Client: The target is mini-ribonuclease 3 from Bacillota, an RNA-cutting enzyme that helps mature ribosomal RNA, and the chain here may be only one domain of it. The binder is a nanobody, with residues numbered sequentially along the chain.
Target sequence: MENTSVHSLADEISPLTLAFVGDGVYDLLVREYLVRKANRSVGELNKIKVSLVNCKSQAEFAKVLMPTLTEKELAVYKRGRNAAPKCTPKNGSVADYHSATGLEALFGYLQINKDQSRINELFEIIIHTRFGE
Starting nanobody: QVQLQESGGGLVQSGGSLRLSCAASRNNYEVILMGWYRQAPGNQRELVASISSSGNTNYVDSVKGRFTISRDIAENTVYLQMNSLNPEDTAVYYCKGIFRISGRLRFYWGKGTQVTVSS

In silico complex, binder last:
């Protein structure tokens, strides 16, 4: 017996639009984490944030996360990665930029679906990857 | 508490093979991810291969086609079959596990096992 699947709103949103949302979601997660961790100067906070949100770092995080993704999550990541424009940011490779866009699309997808528990899990893995423990 | 115990390291000639094993202690927990990292002297620890509870795998590019990660769910054990070894594979290999225990993620490392590939 074949089940009829119900499309969520997130399934109808283009991968680049999901990445638009996910960029904000991920940036906020990083900012809140850093502020809760220690009361540092804004200059220090910004340096650490840049190290977590640049394309190279996001590409590395995507590699670590990839095997933990469901089939749907992986498909969203790949659509975002494959949809990224060919323009290369000055501080990274085309491949890194595409991977970062895929990661952002994934966070955007989860955000639109309001799956905060899953967002927090993936972010915890990212933080562990960057800082160990 | 989860304990990770590695075995299977050693000295092997270039072109040879080794099989690493990592056994996780049994608990009522959900395995999210298990895998292998390696660290050569003077370098940072790097991901080699990982496998999820659903069997999804990931490999670093330098080992694709040569290394195979697999697991025995019943024994809570992960294996890394390493073929066509070369001296650049020389490193301490660490098992890593990510588990959900009582609703929280927990991260564990093994003690490491040395792999040395002679030319």
């Amino acid at each position: 017996m074949e089940n009829t699947s119900v499309h969520s709103l997130a399934d109808e949103i283009s991968p680049l639009t999901l990445a638009f949302v996910g960029d904000g979601v991920y940036d906020l997660l990083v900012r809140e984490y850093l502020v809760r961790k220690a009361n540092r100067s804004v200059g220090e906070l910004n340096k650490i944030k840049v190290s977590l949100v640049n394309c190279k770092s996001q590409a590395e995080f995507a590699k670590v996360l990839m095997p933990t993704l469901t089939e749907k999550e992986l498909a969203v990541y790949k659509r975002g990665r494959n949809a990224a424009p060919k323009c290369t940011p000055k501080n990274g490779s085309v491949a890194d930029y595409h991977s970062a866009t895929g990661l952002e699309a994934l966070f955007g997808y989860l955000q639109i679906n309001k799956d905060q528990s899953r967002i927090n899990e993936l972010f915890e893995i990212i933080i562990h990857t960057r800082f160990g423990e | 508490q989860v304990q990770l115990q590695e075995s299977g390291g050693g000295l092997v000639q270039s072109g040879g093979s080794l099989r690493l094993s990592c056994a996780a202690s049994r608990n009522n927990y959900e395995v999210i991810l298990m895998g292998w990292y390696r660290q050569a002297p003077g370098n940072q620890r790097e991901l080699v291969a990982s496998i999820s509870s659903s069997g999804n795998t990931n490999y670093v590019d330098s080992v694709k086609g040569r290394f195979t990660i697999s697991r025995d769910i019943a024994e809570n054990t992960v294996y890394l079959q390493m073929n066509s070894l070369n001296p650049e594979d020389t490193a301490v290999y660490y098992c890593k596990g990510i588990f959900r225990i009582s609703g929280r993620l927990r991260f564990y490392w093994g003690k490491g096992t040395q792999v040395t590939v002679s030319s």
Where does the nanobody sit?

Consultant: On two helical stretches of the target. The first runs through K63, V64, P67 and T68, and faces CDR1 and CDR2. There, binder L33 packs against P67 and T68, S52 hydrogen-bonds to the backbone of P67, N56 lies against P67, and N58 hydrogen-bonds to the backbone of K63. The second holds E121, E124, I125 and H128, and faces CDR3. Binder K96 hydrogen-bonds to H128, R100 forms a salt bridge with E121, L105 covers E124 and I125, and F107 covers those two plus H128. All of this, the poses and the verdicts alike, is computed; nobody has measured an affinity.

Client: The starting design is the current lead, then. What happens with S to K at position 52 together with R to T at position 100?

Consultant: S52, in CDR2, holds the backbone of P67, and R100, in CDR3, pairs with E121. The double variant is expected to be a far weaker binder, so the lead stays. No reliable pose emerges, so its new contacts can't be read. T has no charge to offer E121, and K is much bulkier than S; either swap could be costly, and the pair doesn't say which one is.

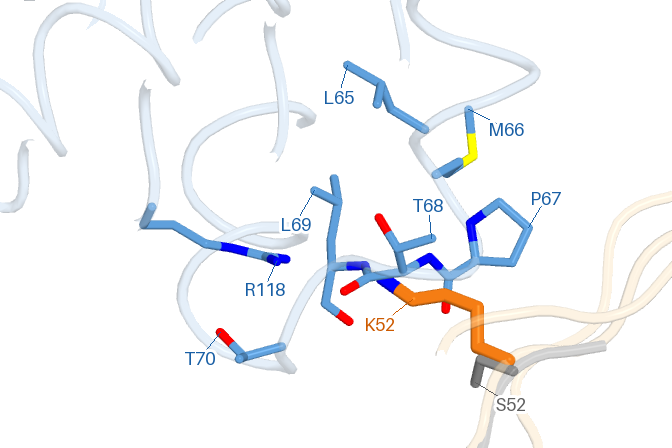
Close-up of S to K at position 52, laid onto the earlier design's pose, with the old side chain gray, the new one orange and target residues including P67 and T68 blue. Only one of the repeated predictions is pictured each time, with dashes for its possible hydrogen bonds; only those that persist from model to model count as bonds in the text.

Client: Next, L to T at position 33 with I to F at position 98?

Consultant: L33 is the CDR1 residue resting on P67 and T68, while I98, in CDR3, only grazes I125. By the score this variant is inferior by a wide margin, and the lead is unchanged. The model gives no trustworthy placement. T is smaller and more polar than L, which probably suits a greasy contact with P67 less well, but the swap at 98 may share the blame.

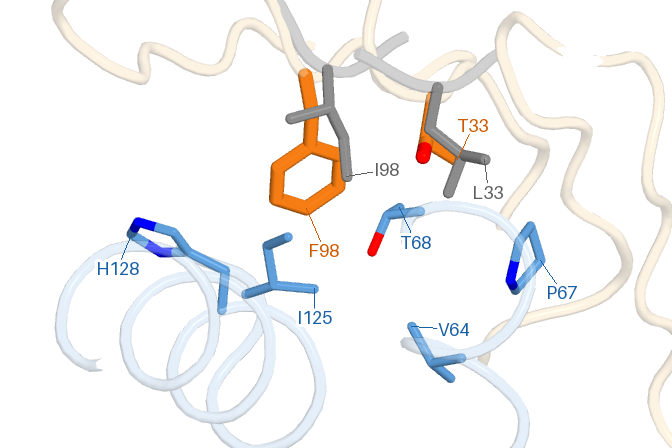
Close-up of L to T at position 33 and I to F at position 98, with target residues including P67, T68 and I125.

Client: And L to D at position 33 with I to L at position 98?

Consultant: The same two binder residues change, so the contacts at stake are again P67 and T68 for L33, and a light touch on I125 for I98. The variant is expected to be a much weaker binder and is set aside. Its pose is too uncertain to interpret. D puts a negative charge where a greasy side chain was, a likely handicap beside P67, though the two swaps aren't separated.

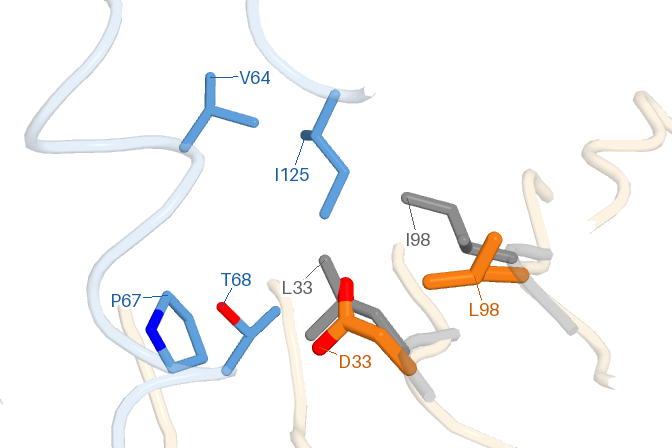
Close-up of L to D at position 33 and I to L at position 98, laid onto the earlier design's pose, with target residues including P67, T68 and I125.

Client: Turning to the other helix: L to I at position 105 and F to Y at position 107?

Consultant: Both sit in CDR3. L105 packs against E124 and I125; F107 spans E124, I125 and H128. Together the swaps make a variant that is far inferior by the score, so the current lead holds. Again there is no dependable pose. Y adds a polar hydroxyl to the ring and I changes the shape of the neighboring side chain; either could disturb the packing, and this variant can't tell them apart.

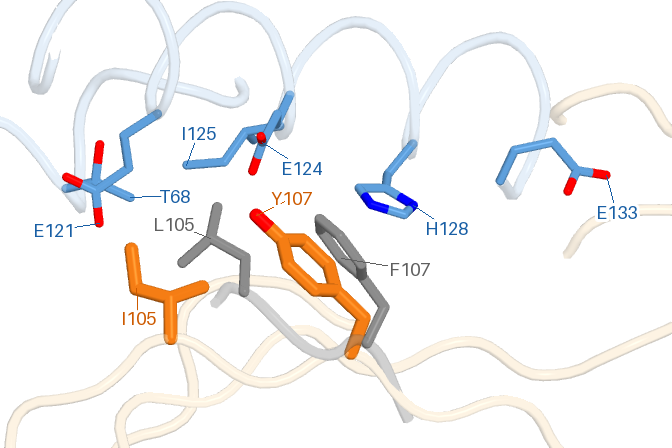
Close-up of L to I at position 105 and F to Y at position 107, with target residues including E124, I125 and H128.

Client: What about L to F at position 33, again with I to L at position 98?

Consultant: This one keeps position 33 greasy but makes it larger, against the same P67 and T68. It is still expected to bind far more weakly than the lead, which remains in place. The prediction doesn't commit to a pose. Perhaps the space beside P67 is too tight for an aromatic ring, but that is a guess, and position 98 changes here too.

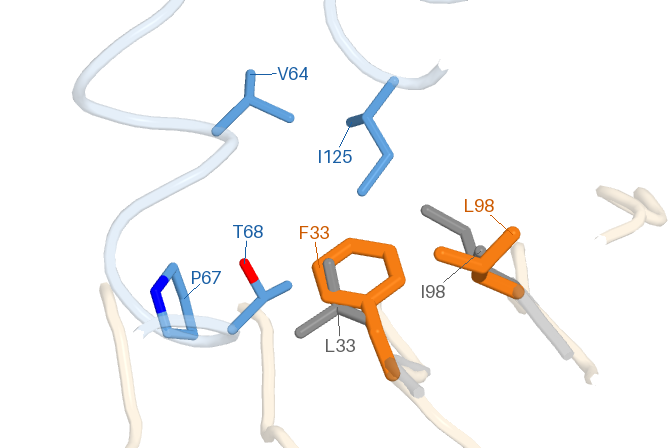
Close-up of L to F at position 33 and I to L at position 98, laid onto the earlier design's pose, with target residues including P67, T68 and I125.

Client: Now a single swap, S to Q at position 54?

Consultant: S54 is in CDR2 and has no lasting contact with the target. The variant is superior by the score and becomes the current lead. Q54 doesn't settle on the target either. What does change is nearby: binder N56 now hydrogen-bonds to the backbone of P67. The swap acts alone, so the predicted gain is its own, but the contacts show only this indirect effect.

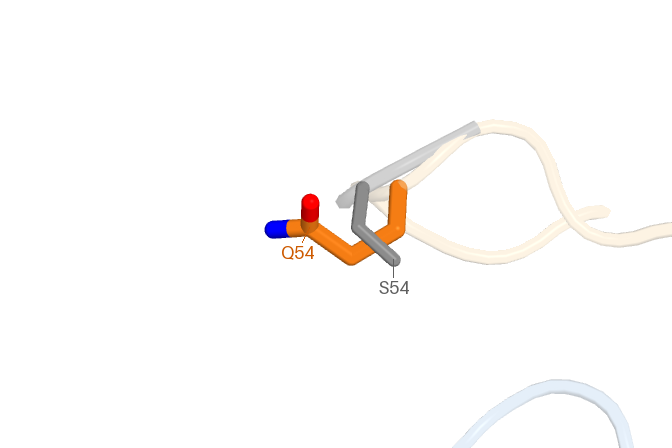
Close-up of S to Q at position 54, with no target residue close enough to be drawn.

Client: On that new lead, N to Y at position 58 with F to Y at position 99?

Consultant: N58, in CDR2, hydrogen-bonds to the backbone of K63 and lies against P67. F99, in CDR3, has no steady partner. This variant is predicted to bind more strongly and takes over as the lead. Y58 gives up the hydrogen bond but packs on both K63 and P67, and Y99 still touches nothing steadily. Binder R100 also no longer sits close to the like-charged R118. The broad ring at 58 is a plausible source of the gain, though the swap at 99 came with it.

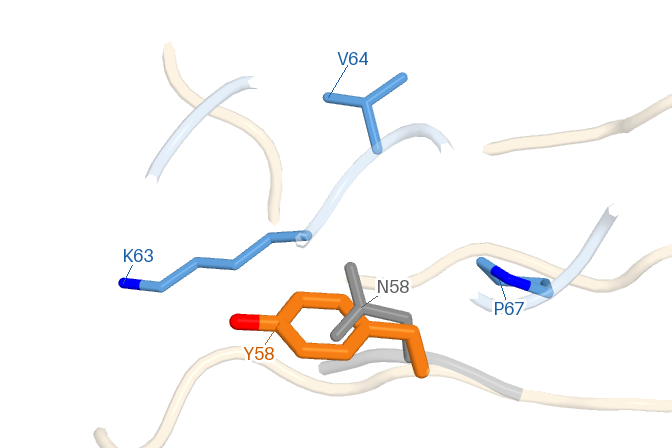
Close-up of N to Y at position 58, with target residues K63, V64 and P67.

Client: Then Y to I at position 58 and F to M at position 107?

Consultant: Y58 now covers K63 and P67, and F107 covers E124, I125 and H128. Replacing both is expected to give a far weaker binder, and the lead doesn't move. No pose can be relied on. Both swaps trade an aromatic ring for a greasy chain without one, so lost ring packing is a fair suspicion at either position.

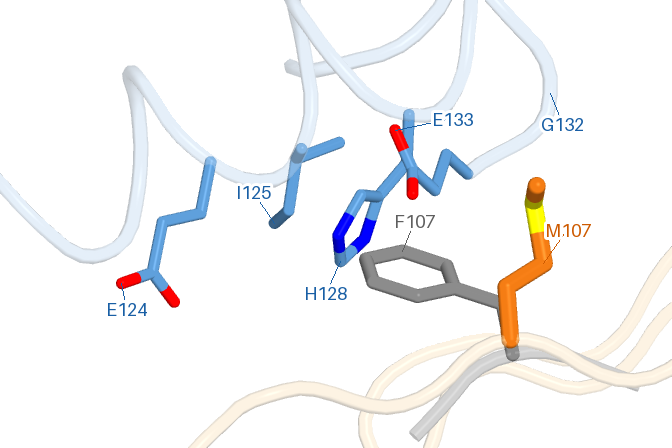
Close-up of F to M at position 107, with target residues including E124, I125 and H128.

Client: S to N at position 50, with Y to R at position 58?

Consultant: S50, in CDR2, makes only slight contact with P67, while Y58 packs on K63 and P67. By the score the variant is inferior, and heavily so; the lead stays. This time the contacts are legible. N50 gains a hydrogen bond to the backbone of V64 and packs on P67, while R58 shifts to M66 and P67, leaving K63. R and K63 are both positive, so repulsion may contribute. The extra hydrogen bond at 50 doesn't rescue the variant.

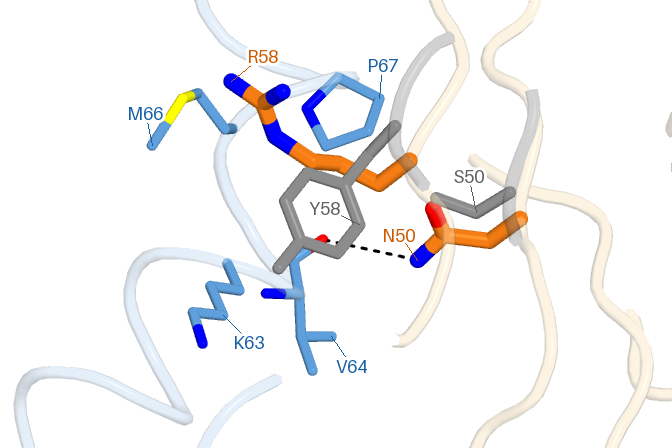
Close-up of S to N at position 50 and Y to R at position 58, with target residues K63, V64, M66 and P67.

Client: L to I at position 33, with nothing else changed?

Consultant: L33 still rests on P67 and T68 in the current lead. Even this mild swap is expected to weaken binding greatly, so it isn't carried forward. I33 keeps T68 but loses P67. The two side chains are equally greasy and equal in size, so the branching of I probably matters. One lost contact looks thin as an explanation for so large a drop.

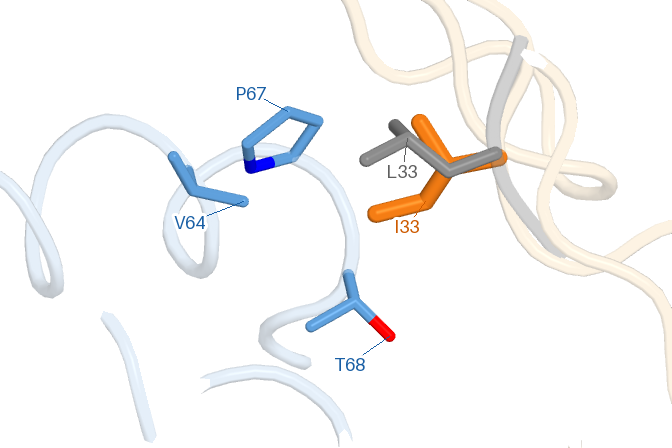
Close-up of L to I at position 33, with target residues V64, P67 and T68.

Client: L to I at position 105 again, now with F to W at position 107?

Consultant: In this lead L105 reaches E121 as well as E124 and I125, and F107 still covers E124, I125 and H128. The variant is predicted to be a far poorer binder, and the lead survives. It has no settled pose. W keeps an aromatic ring at 107 but is larger than F, so crowding is possible; the I at 105 could equally be responsible.

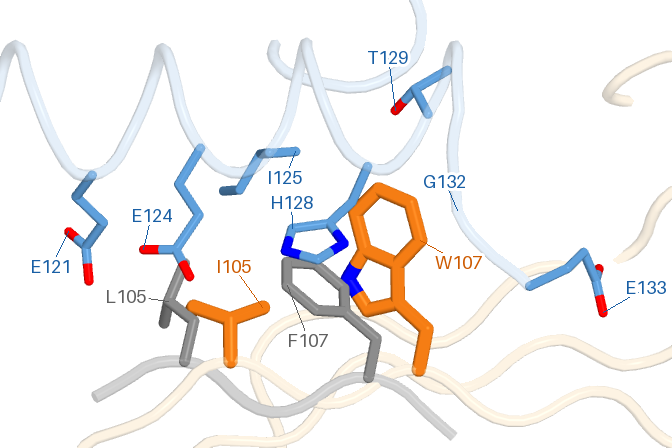
Close-up of L to I at position 105 and F to W at position 107, with target residues including E121, E124, I125 and H128.

Client: Y to K at position 58 with F to Y at position 107?

Consultant: The contacts at risk are Y58 on K63 and P67, and F107 on E124, I125 and H128. The variant falls well short of the lead by the score and is dropped. Where it would sit is unclear. K58 would bring a positive charge toward K63, a likely drawback, while Y107 may add to the loss.

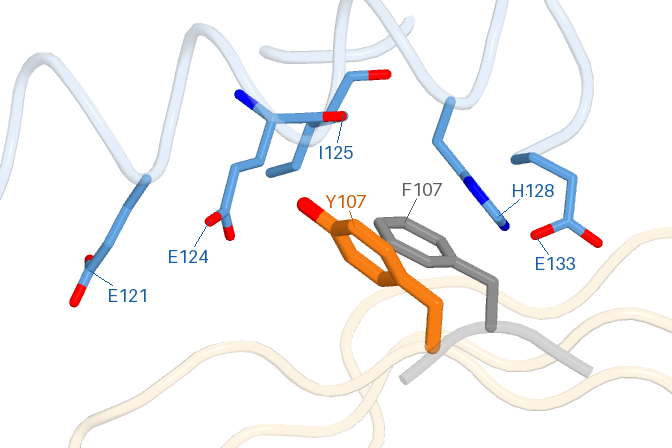
Close-up of F to Y at position 107, with target residues including E124, I125 and H128.

Client: And F to Y at position 107 with L to I at position 33?

Consultant: L33 touches P67 and T68; F107 touches E124, I125 and H128. The pair is expected to bind much more weakly, leaving the lead as it was. Here the contacts can be read: I33 keeps only T68, and Y107 keeps only H128. The swap at 33 is already very costly alone, so this variant can't show how much Y107 adds.

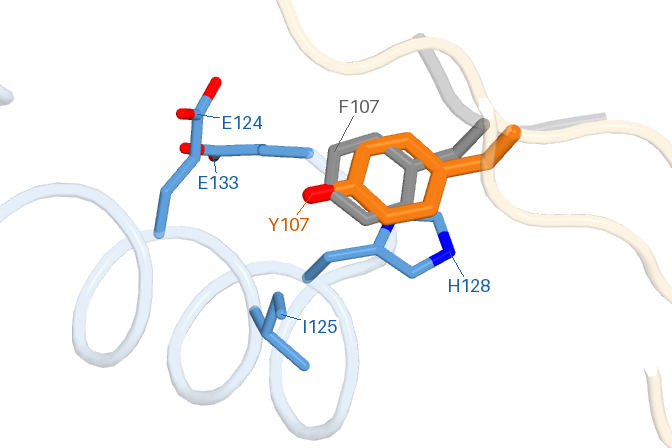
Close-up of F to Y at position 107, with target residues E124, I125, H128 and E133.

Client: M to L at position 34, in CDR1, and I to V at position 101, in CDR3?

Consultant: Neither old residue holds a steady contact with the target. The variant is nonetheless superior by the score, and becomes the current lead. L34 and V101 don't touch the target steadily either, so the contacts don't explain the gain. Both swaps stay greasy, and a subtle effect on the nanobody's own packing is possible, but nothing here shows it.

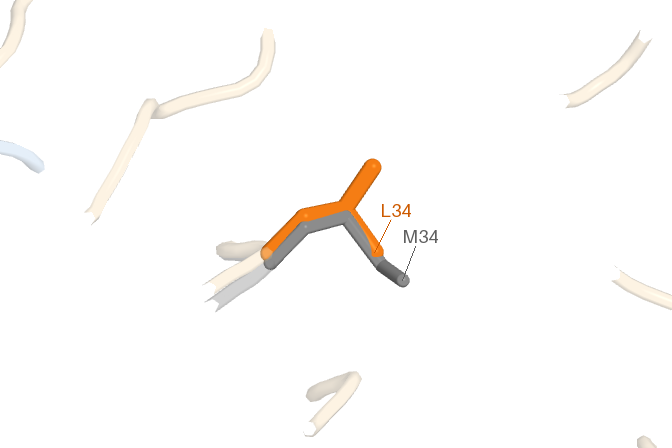
Close-up of M to L at position 34, with no target residue close enough to be drawn.

Client: With that carried forward, L to F at position 105 alone?

Consultant: L105 packs on E121, E124 and I125. The variant is expected to be a far weaker binder, and the lead stands. No firm pose comes back. Since this is the only swap, the predicted loss belongs to it; F is greasy too, so its bulkier ring is the likelier problem.

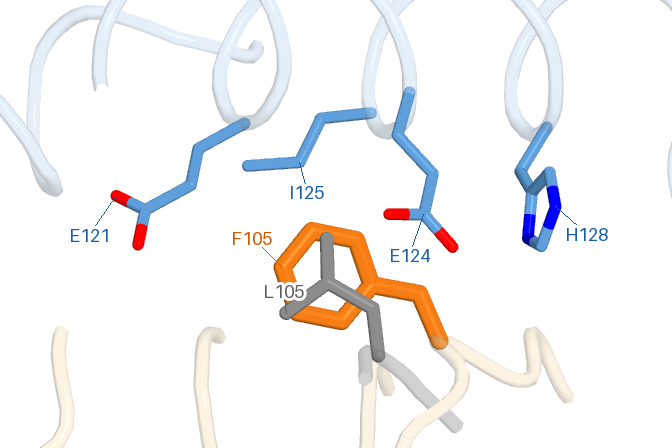
Close-up of L to F at position 105, with target residues E121, E124, I125 and H128.

Client: Q to F at position 54 and K to N at position 96?

Consultant: Q54 has no steady contact, while K96, in CDR3, hydrogen-bonds to H128 and packs on it. The variant is predicted to be a stronger binder and replaces the lead. F54 now packs on T68, and the smaller, uncharged N96 keeps both contacts with H128. Around them, Y58 gains V64 but leaves P67, I98 and W109 gain H128, L33 leaves P67, and L105 leaves E124. The new greasy contact at T68 probably helps, but the two swaps aren't separated.

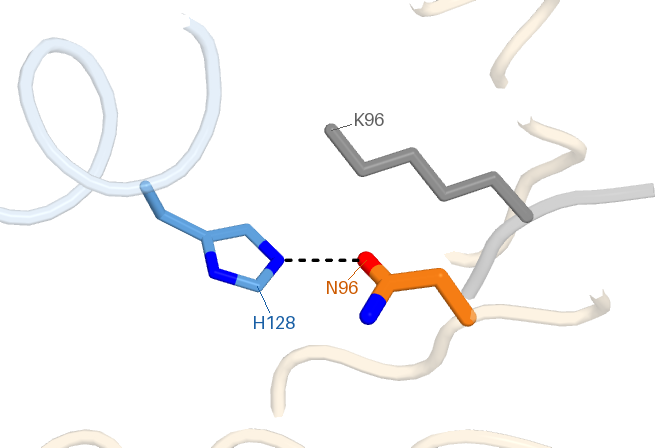
Close-up of K to N at position 96, with target residue H128.

Client: Which design comes out on top overall?

Consultant: That last variant, which is expected to be a far stronger binder than the starting design.
Final nanobody: QVQLQESGGGLVQSGGSLRLSCAASRNNYEVILLGWYRQAPGNQRELVASISSFGNTYYVDSVKGRFTISRDIAENTVYLQMNSLNPEDTAVYYCNGIYRVSGRLRFYWGKGTQVTVSS

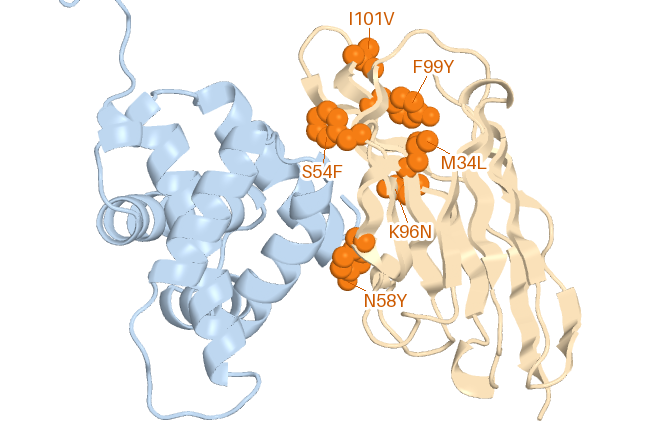
The whole final complex, with the target in pale blue, the nanobody in pale orange, and the side chains that differ from the start as orange spheres.

Client: So what does this target want from a binder?

Consultant: The predictions favor a nanobody that grips both helices. On the first, position 33 wants L: T, D, F and I all fare far worse, although only I is tested alone. Contact with P67 can't be the whole story, because L33 itself lets go of it in the final design. Position 52 keeps a small S, hydrogen-bonded to the backbone of P67. Position 58 favors Y, which in the final pose packs on K63 and V64 and hydrogen-bonds to E60; I, K and R there all belong to poor variants, each with a second swap. Position 54 gains from Q and then, alongside N96, from F resting on T68.

On the second helix, position 105 wants L. F fails there alone, and I fails in company. Position 107 is best left as F, since Y, M and W appear only in losing variants, though never alone. R100 is worth keeping for its salt bridge with E121, and N at 96 serves H128 at least as well as K in the contacts. What to avoid is added positive charge near K63, and reshaping the greasy residues at 33 and 105, where even modest swaps are predicted to cost a great deal.